User: What surface of the target does this antibody Fv cover? The target is an HxlR family transcriptional regulator from Pseudomonadota.

Target: MRTEMTATSEREVPMPRRPEVCPVEDWLSFLGHRWNALVLWQLSAGPKRHGDLMARLPGITAKVLSERLDGLSRRGLVERDAVAAFPRGVVYSLTSGGRQVVAILDQFETLPQSFARLDAAL

Starting design: VH: EVQLVESGGGLVQPGGSLRLSCAASGFTFSLQYDHWVRQAPGKGLEWVASINEKNDLTSYADSVKGRFTISADTSKNTAYLQMNSLRAEDTAVYYCARSPPTLLSLLLQRPPGYFEYWGQGTLVTVSS VL: DIQMTQSPSSLSASVGDRVTITCRASQSVTFGLAWYQQKPGKAPKLLIYSRNKLQSGVPSRFSGSRSGTDFTLTISSLQPEDFATYYCQQYFEEPLTFGQGTKVEIK

Backbone model:
């Protein structure tokens, strides 16, 4: 006769994931990574090829730009399309989600850096 | 009161040098970006240079690259434009301007591109 | 470089007129556009930023709008103090570039 004894509660698998990551905090962290916002900004003016983005982002490497474009695509902000016209290649553009993020950044243009500016004006 | 005051303009021969200063006073908040904008007599406005005071990143118009150097001394709340190898086409009124950072400028890690505060201007004349 | 083309280069108008100045960008600048007023012998003054946002202290008769790469500054009822030269400026990317200016003269 054998009794199976399981000490499950105190030896529970560690909880590796966080159930609540604040969506706002996650977005601000993502946009704060170098280049992500600038790539979105450049694409807000229209579709661009990888080389066009390289030319407009001095100091970025091709590897880093490709990594940023991949990350933006995984977030649903950027899409790529094949271009049949010469020269052939891939064109990157904002999705509707990417345009919404840029529109939110536009609204922040009006926030004072410090509300002390408003107090000084009074 | 908020005030930007340029100084250092004058008459100089071609190939000469001048150093412009822009002293800021009366600001109760950090202004992170300094700019120089010039206006040739009877002409329009031309951006010359910008600097981010926090990281010393600079940018220049092509017409002045390699000849002009923008800098800032935050302890003196003063920006500078060192102008070397001056040419007749550099003759202009030089305005300093300042911008507070915006969320967008911080995310892009470059100066805001519009000019909220302006000095009175200082005339630079390059003539033989 | 992004070229900014203003039209007209000058205009004459009477007090009370509606005045419209147009600025065309050679490519999209999204919302990265400002308008300045400059009176003779004075530094420029910011009127409008982000294509249509009114700077603090600027009268509400000034407004900005965008249609594609065309930007418009409107003065709904021209006042004597509005006699000046007006500049548009893009700040989407460097080099920062201005339009050539539009001089508004009172008839």
């Amino acid at each position: 006769m054998r009794t199976e004894m399981t000490a499950t509660s105190e030896r529970e698998v560690p909880m590796p994931r966080r159930p609540e990551v604040c969506p706002v905090e996650d977005w601000l962290s993502f946009l704060g990574h170098r280049w992500n916002a600038l790539v979105l900004w450049q694409l807000s003016a229209g579709p661009k090829r990888h080389g066009d983005l390289m030319a407009r982002l001095p100091g970025i490497t091709a590897k880093v730009l490709s990594e940023r474009l991949d990350g933006l695509s995984r977030r649903g902000l950027v899409e790529r399309d094949a271009v049949a016209a010469f020269p052939r290649g891939v064109v990157y553009s904002l999705t509707s989600g990417g345009r919404q993020v840029v529109a939110i950044l536009d609204q922040f243009e009006t926030l004072p850096q410090s509300f002390a500016r408003l107090d000084a004006a009074l | 009161e908020v005030q930007l005051v340029e100084s250092g303009g004058g008459l100089v021969q071609p190939g000469g040098s001048l150093r412009l200063s822009c002293a800021a006073s009366g600001f109760t908040f950090s202004l992170q970006y300094d700019h120089w904008v010039r206006q040739a007599p009877g002409k329009g406005l031309e951006w010359v240079a910008s600097i981010n005071e926090k990281n010393d990143l600079t940018s220049y118009a092509d017409s002045v690259k390699g000849r002009f150097t923008i800098s800032a001394d935050t302890s003196k709340n003063t920006a500078y434009l060192q102008m070397n190898s001056l040419r007749a086409e550099d003759t202009a009124v030089y305005y300093c301007a300042r911008s507070p950072p915006t969320l967008l400028s911080l995310l892009l890690q470059r100066p805001p591109g519009y000019f909220e505060y302006w000095g009175q201007g200082t005339l630079v004349t390059v003539s033989s | 470089d992004i070229q900014m083309t203003q039209s007209p280069s000058s205009l004459s108008a009477s007090v009370g007129d509606r005045v419209t100045i147009t600025c065309r960008a050679s490519q999209s600048v999204t919302f990265g556009l400002a308008w300045y007023q400059q009176k003779p012998g004075k530094a420029p003054k910011l009127l409008i930023y982000s294509r249509n946002k009114l700077q603090s202290g600027v009268p509400s008769r000034f407004s900005g709008s965008r249609s594609g790469t065309d930007f418009t500054l409107t003065i709904s009822s021209l006042q004597p103090e509005d006699f000046a030269t007006y500049y548009c400026q893009q700040y989407f990317e460097e080099p920062l570039t201005f339009g050539q200016g539009t001089k508004v003269e009172i008839k």

Expert: The binder covers a largely helical surface, with greasy residues such as L38, W41 and L105 alongside the acidic D106 and E109. Structures and binding effects here are all computed, so they may be mistaken. Numbering runs sequentially along each chain. Binder residues are marked heavy or light; the rest are the target's.

User: The first candidate has heavy Y to R at position 114 and light R to A at position 51. The tyrosine grazes E109, and the arginine forms a salt bridge with D106. Is binding stronger or weaker?

Expert: Weaker, by prediction, with no reliable pose. Losing the bridge may matter, but the two replacements cannot be separated.

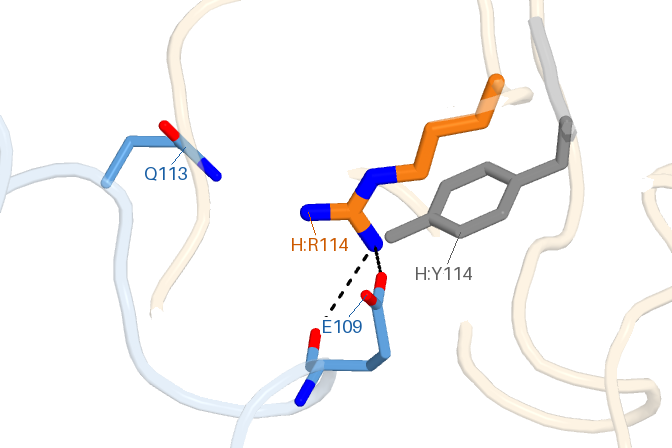
Heavy Y to R at position 114 near E109 and Q113, with old side chains gray, new ones orange and target residues blue. Only one of the repeated predictions is pictured each time, with dashes for its possible hydrogen bonds; the description keeps to bonds found in a majority of the models.

User: Take heavy P to Y at position 101, heavy Q to E at 109 and light Y to F at 91. The originals brush Q113, R34, and W41 plus E109, respectively. Is the binder likely to be stickier?

Expert: No, it is predicted to be less sticky. Its placement is uncertain, so contacts offer no explanation.

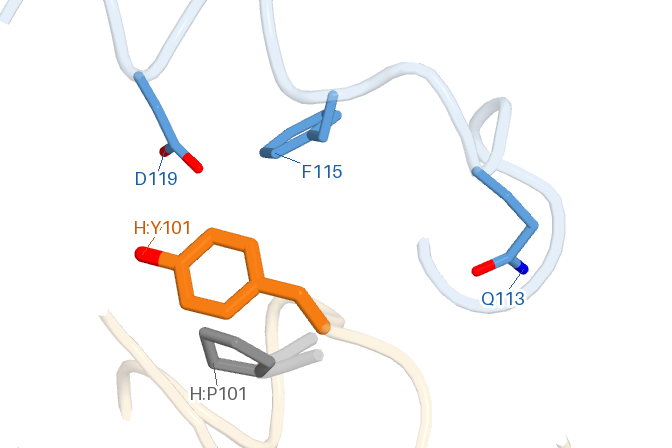
Heavy P to Y at position 101, with Q113, F115 and D119.

User: Would heavy T to N at position 102 with light Y to R at 91 raise or lower binding? The threonine rests on E109, while the tyrosine skims W41 and E109.

Expert: Raise it, the prediction says, making this the running best. The pose shifts, heavy N102 stays against E109, and light R91 meets W41 and forms salt bridges with D106 and E109. A positive charge plausibly suits this acidic patch, though the asparagine may contribute too.

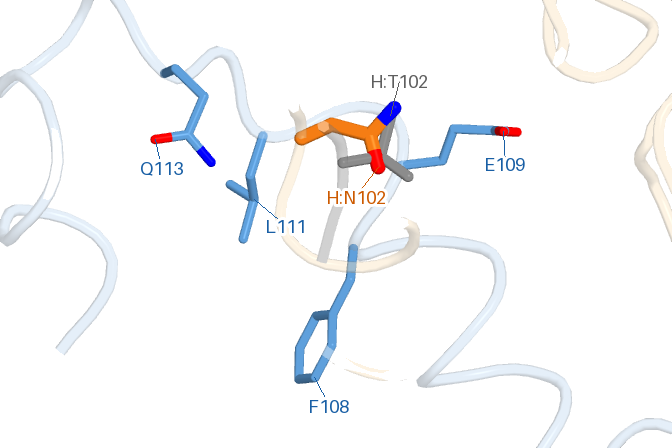
Heavy T to N at position 102, with F108, E109, L111 and Q113.

User: Consider heavy T to S at position 28, P to L at 112 and Y to R at 114. Only the tyrosine has steady contact, now hydrogen bonding to E109. A step backward?

Expert: No, a predicted step forward, and all three carry into the running best. In a shifted pose, heavy R114 forms a salt bridge with E109, while heavy S28 and L112 graze A120 and W41. Charge pairing may help. The same arginine appeared in the first candidate, so its companions or surroundings seem to matter.

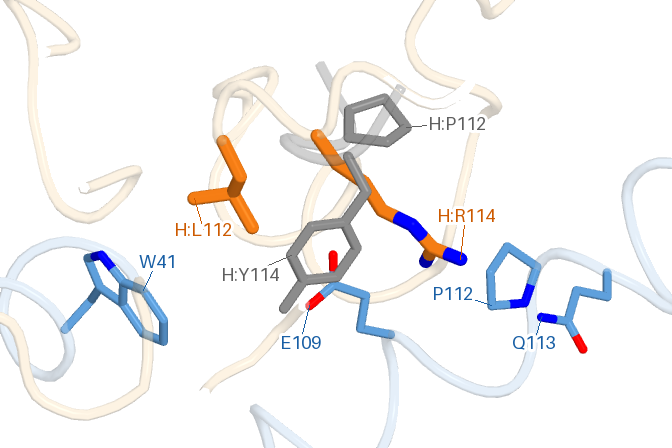
Heavy Y to R at position 114 and P to L at 112, with W41, E109, P112 and Q113.

User: Next come heavy N to D at position 102 and L to N at 104. The asparagine touches E109 and P112; the leucine nestles against W41, L105, F108 and E109. Gain, loss or neutral?

Expert: A large predicted loss. Heavy D102 puts negative charge beside E109, and heavy N104 loses W41 and L105 as the pose moves. Both repulsion and a polar group in a greasy site could be responsible.

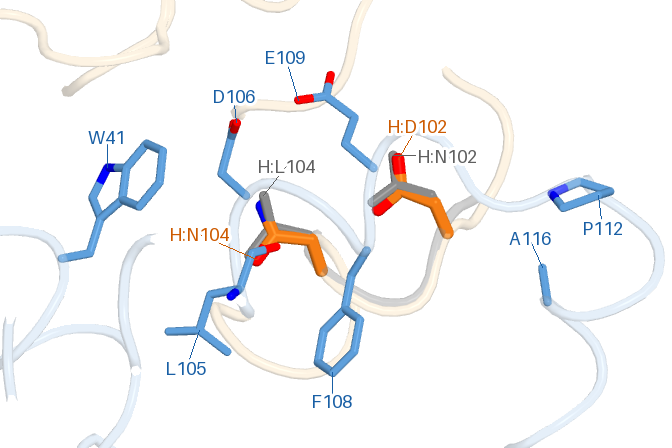
Heavy L to N at position 104 and N to D at 102, with W41, L105, F108 and E109.

User: Light K53 pairs with D106 and leans on T110, and light R91 pairs with E109. Does K to H at position 53 with R to N at 91 hurt or help?

Expert: It hurts predicted binding. Light H53 keeps T110 and light N91 just reaches E109, but both salt bridges vanish. Largely neutral side chains probably complement these acids less well.

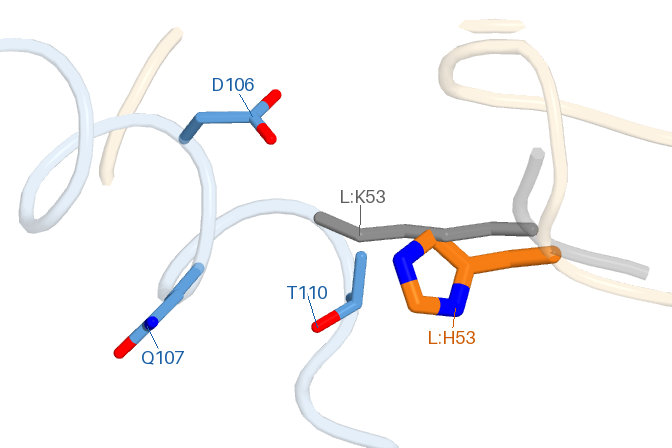
Light K to H at position 53, with D106, Q107 and T110.

User: Try heavy P to L at position 100, heavy L to A at 108 and light G to F at 32. Only the leucine has steady contacts, with A37, L38 and W41. Stronger or weaker?

Expert: Much weaker in the model, without a dependable pose. Alanine may leave that hydrophobic patch uncovered, or phenylalanine may crowd the space glycine leaves.

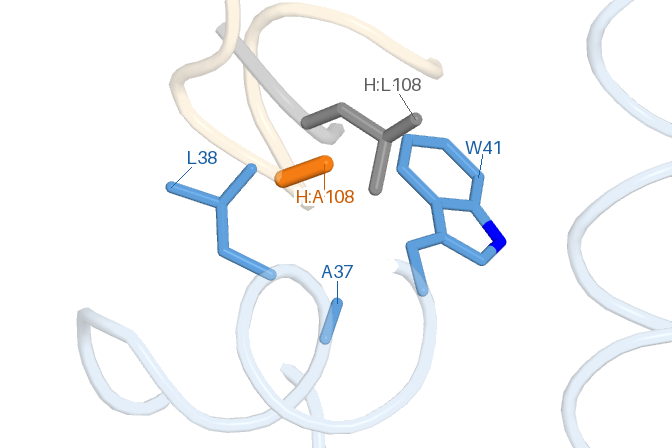
Heavy L to A at position 108, with A37, L38 and W41.

User: Would heavy F to Y at position 27 with light Y to L at 49 be stickier? The phenylalanine has no lasting contact, and the framework tyrosine lies against E109.

Expert: No, less sticky is the expectation. Heavy Y27 stays clear and light L49 still touches E109, but heavy L107 loses A37 and L105, and light T30 loses A45. The replacements may disturb packing indirectly.

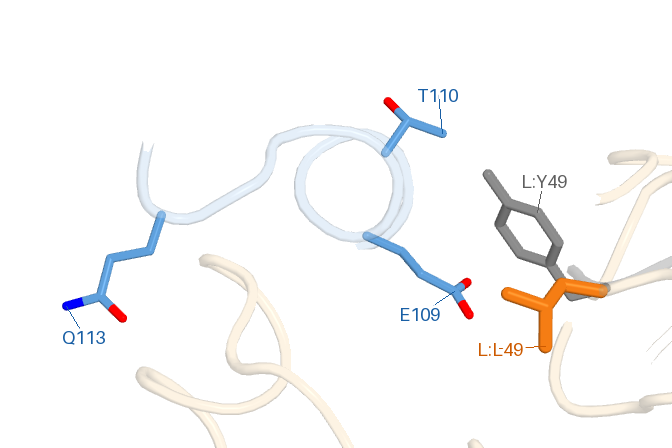
Light Y to L at position 49, with E109, T110 and Q113.

User: Now heavy N to T at position 102, heavy L to F at 104 and light R to Y at 91. All three originals contact E109, and the leucine also meets W41, L105 and F108. Does binding rise or fall?

Expert: It is predicted to fall sharply, and no pose is trustworthy. This reverses an earlier favorable pair and enlarges the leucine, so either could be the cause.

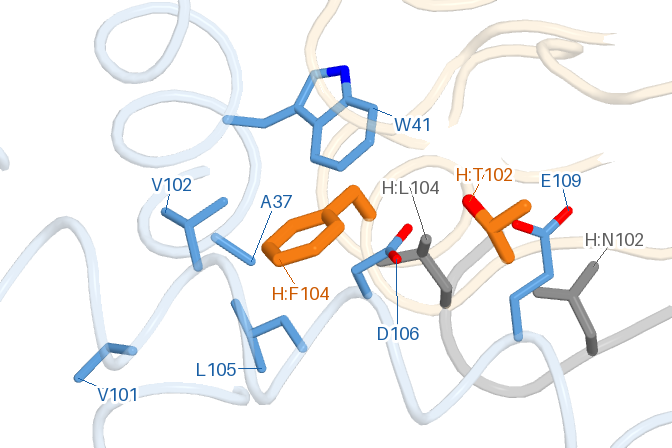
Heavy L to F at position 104 and N to T at 102, laid onto the earlier pose near W41, L105 and E109.

User: What about heavy L to V at position 104, light S to Y at 50 and light F to P at 92? The leucine sits as before, the serine hydrogen bonds to D106, and the phenylalanine covers W41, Q42 and A45. A step backward?

Expert: Yes, modelled binding worsens greatly, and the placement is unclear. Three contact points change together, so none can be singled out.

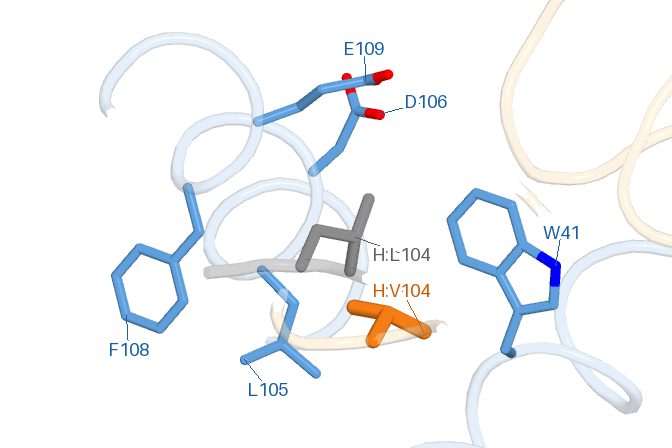
Heavy L to V at position 104, laid onto the earlier pose near W41, L105, F108 and E109.

User: Pair heavy L to V at position 104 with heavy R to Y at 110 and L to F at 112. Besides the leucine's usual contacts, heavy R110 touches L38 and heavy L112 grazes W41. Gain, loss or neutral?

Expert: A large computed loss. Heavy Y110 adds a hydrogen bond to the R56 backbone, and heavy F112 settles on W41. However, heavy V104 keeps only L105, and heavy R114 loses its bridge to E109. Valine may be too short for the site.

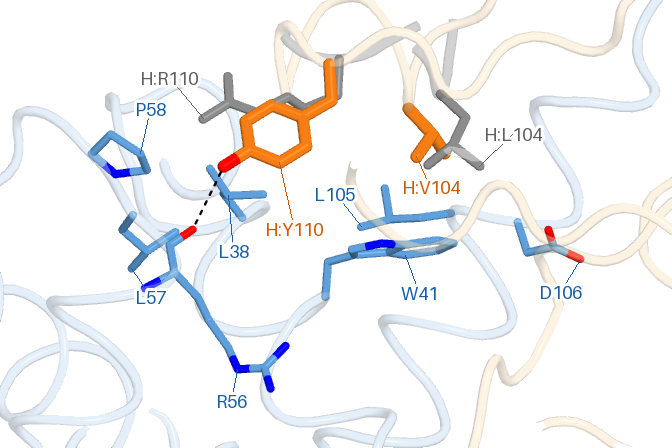
Heavy L to V at position 104 and R to Y at 110, with L38, W41, R56 and L105.

User: Does heavy F to Y at position 29, with heavy P to L at 100 and light N to D at 52, hurt or help? None of the originals holds a steady contact.

Expert: It helps, by prediction, and becomes the running best. The new residues make no steady contact either, but heavy P101 and L106 gain Q113, and heavy L103 gains a backbone hydrogen bond with L111. Removing a proline might let CDR-H3 settle differently, although no candidate isolates that effect.

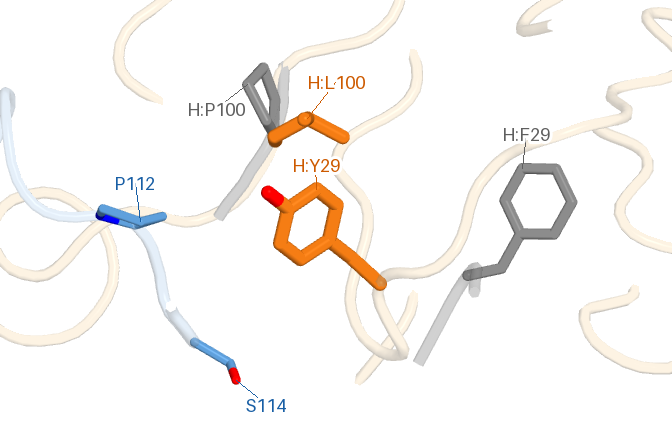
Heavy F to Y at position 29 and P to L at 100 near P112 and S114, with the old binder laid onto the new pose.

User: Heavy P101 now lies against Q113 with a backbone hydrogen bond, and light E93 pairs with R56. With heavy P to N at position 101 and light E to D at 93, is binding stronger or weaker?

Expert: Weaker, as modelled. Light D93 keeps the salt bridge, but heavy N101 only brushes Q113 and A116, and heavy L103 loses its bond to L111. New hydrogen bonds elsewhere apparently don't compensate. This proline may hold the loop in a useful shape.

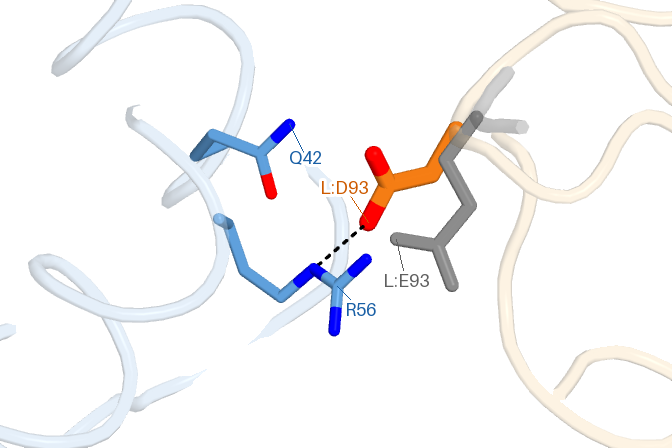
Light E to D at position 93, with Q42 and R56.

User: Take heavy L to S at position 104, heavy L to V at 112 and light T to I at 30. The first fills its site by W41, the second skims E109, and the third touches S44 and A45. Any stickier?

Expert: No, far less sticky by prediction, with no settled pose. Small, polar serine probably cannot stand in for leucine, though the other replacements may share the blame.

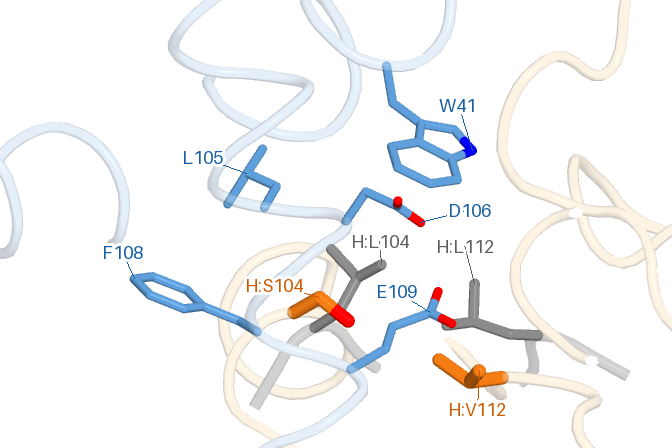
Heavy L to S at position 104 and L to V at 112, with W41, L105, F108 and E109.

User: Would heavy Y to F at position 29, N to T at 102 and L to F at 104 raise or lower binding? The tyrosine has no steady partner, the asparagine touches E109, and the leucine meets W41, L105, F108 and E109.

Expert: Lower it greatly, the model suggests. Heavy F29 reaches P112 and heavy T102 keeps E109. Heavy F104 contacts A37, W41, V102, L105 and D106, but the pose shifts and the contacts of heavy P101 with Q113 and heavy L103 with L111 disappear. The ring may fit only by displacing the loop.

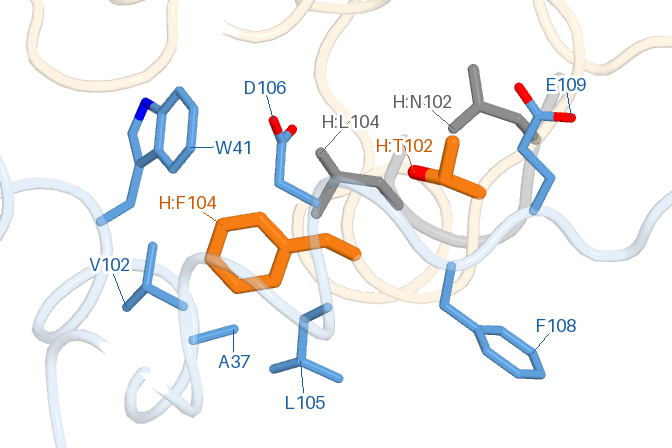
Heavy L to F at position 104 and N to T at 102, with A37, W41, V102 and L105.

User: Consider heavy R to L at position 110, light T to N at 30 and light R to K at 91. The originals contact L38, S44 plus A45, and E109, respectively. A step backward?

Expert: Yes, predicted binding worsens. Light N30 hydrogen bonds to S44, but heavy L110 barely reaches L38, and light K91 grazes W41 without bridging to E109. Arginine's reach may matter as well as its charge.

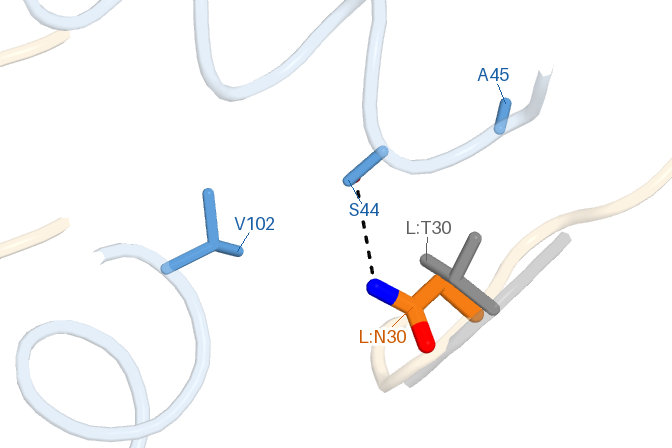
Light T to N at position 30, with S44, A45 and V102.

User: Try heavy L to F at position 106, L to M at 107 and L to K at 108. These leucines cover Q113, A37 plus L105, and A37, L38 and W41, respectively. Gain, loss or neutral?

Expert: A large loss in predicted binding. Heavy F106 leaves Q113, heavy M107 trades L105 for L31, and heavy K108 loses A37. A charge against L38 and W41 is probably costly, though all three may contribute.

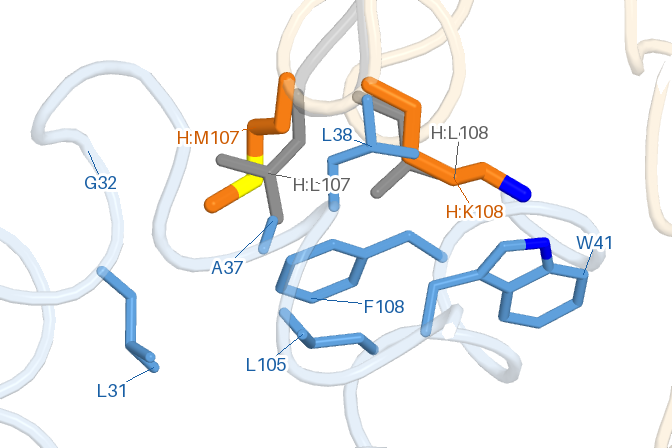
Heavy L to M at position 107 and L to K at 108, with L31, A37, L38 and W41.

User: Which design is best overall?

Expert: The twelfth candidate, which has a confidently modelled interface and is predicted to bind far better than the start. It carries heavy S28, Y29, L100, N102, L112 and R114, with light D52 and R91.

Final design: VH: EVQLVESGGGLVQPGGSLRLSCAASGFSYSLQYDHWVRQAPGKGLEWVASINEKNDLTSYADSVKGRFTISADTSKNTAYLQMNSLRAEDTAVYYCARSLPNLLSLLLQRPLGRFEYWGQGTLVTVSS VL: DIQMTQSPSSLSASVGDRVTITCRASQSVTFGLAWYQQKPGKAPKLLIYSRDKLQSGVPSRFSGSRSGTDFTLTISSLQPEDFATYYCQQRFEEPLTFGQGTKVEIK

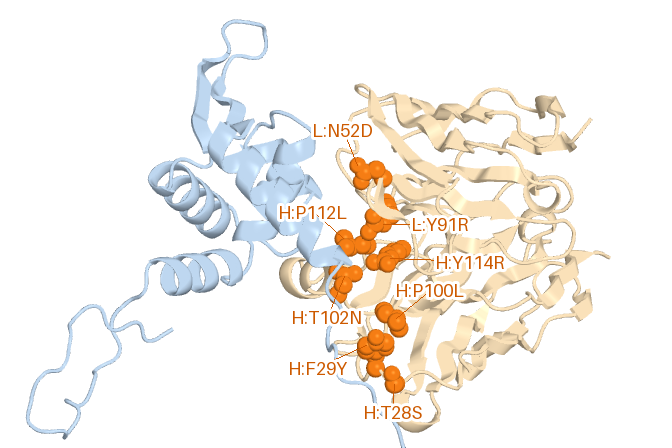
The final complex, with the target pale blue, the binder pale orange and side chains that differ from the start as orange spheres.

User: What does this target want from a binder?

Expert: The predictions favor leucines at heavy 104, 107 and 108 over the hydrophobic surface of A37, L38, W41, L105 and F108. Every candidate replacing heavy L104 fares far worse, though always alongside other replacements. The acidic patch favors arginines at light 91 and heavy 114 for E109, and light K53 and S50 for D106. Around the edges, heavy P101 and L103 make backbone hydrogen bonds to Q113 and L111, light F92 covers W41, and light E93 pairs with R56.

The predictions argue against negative charge beside E109, giving up salt bridges to the acidic patch, and polar, shorter or bulkier substitutes for the central leucines, even when these bring new contacts.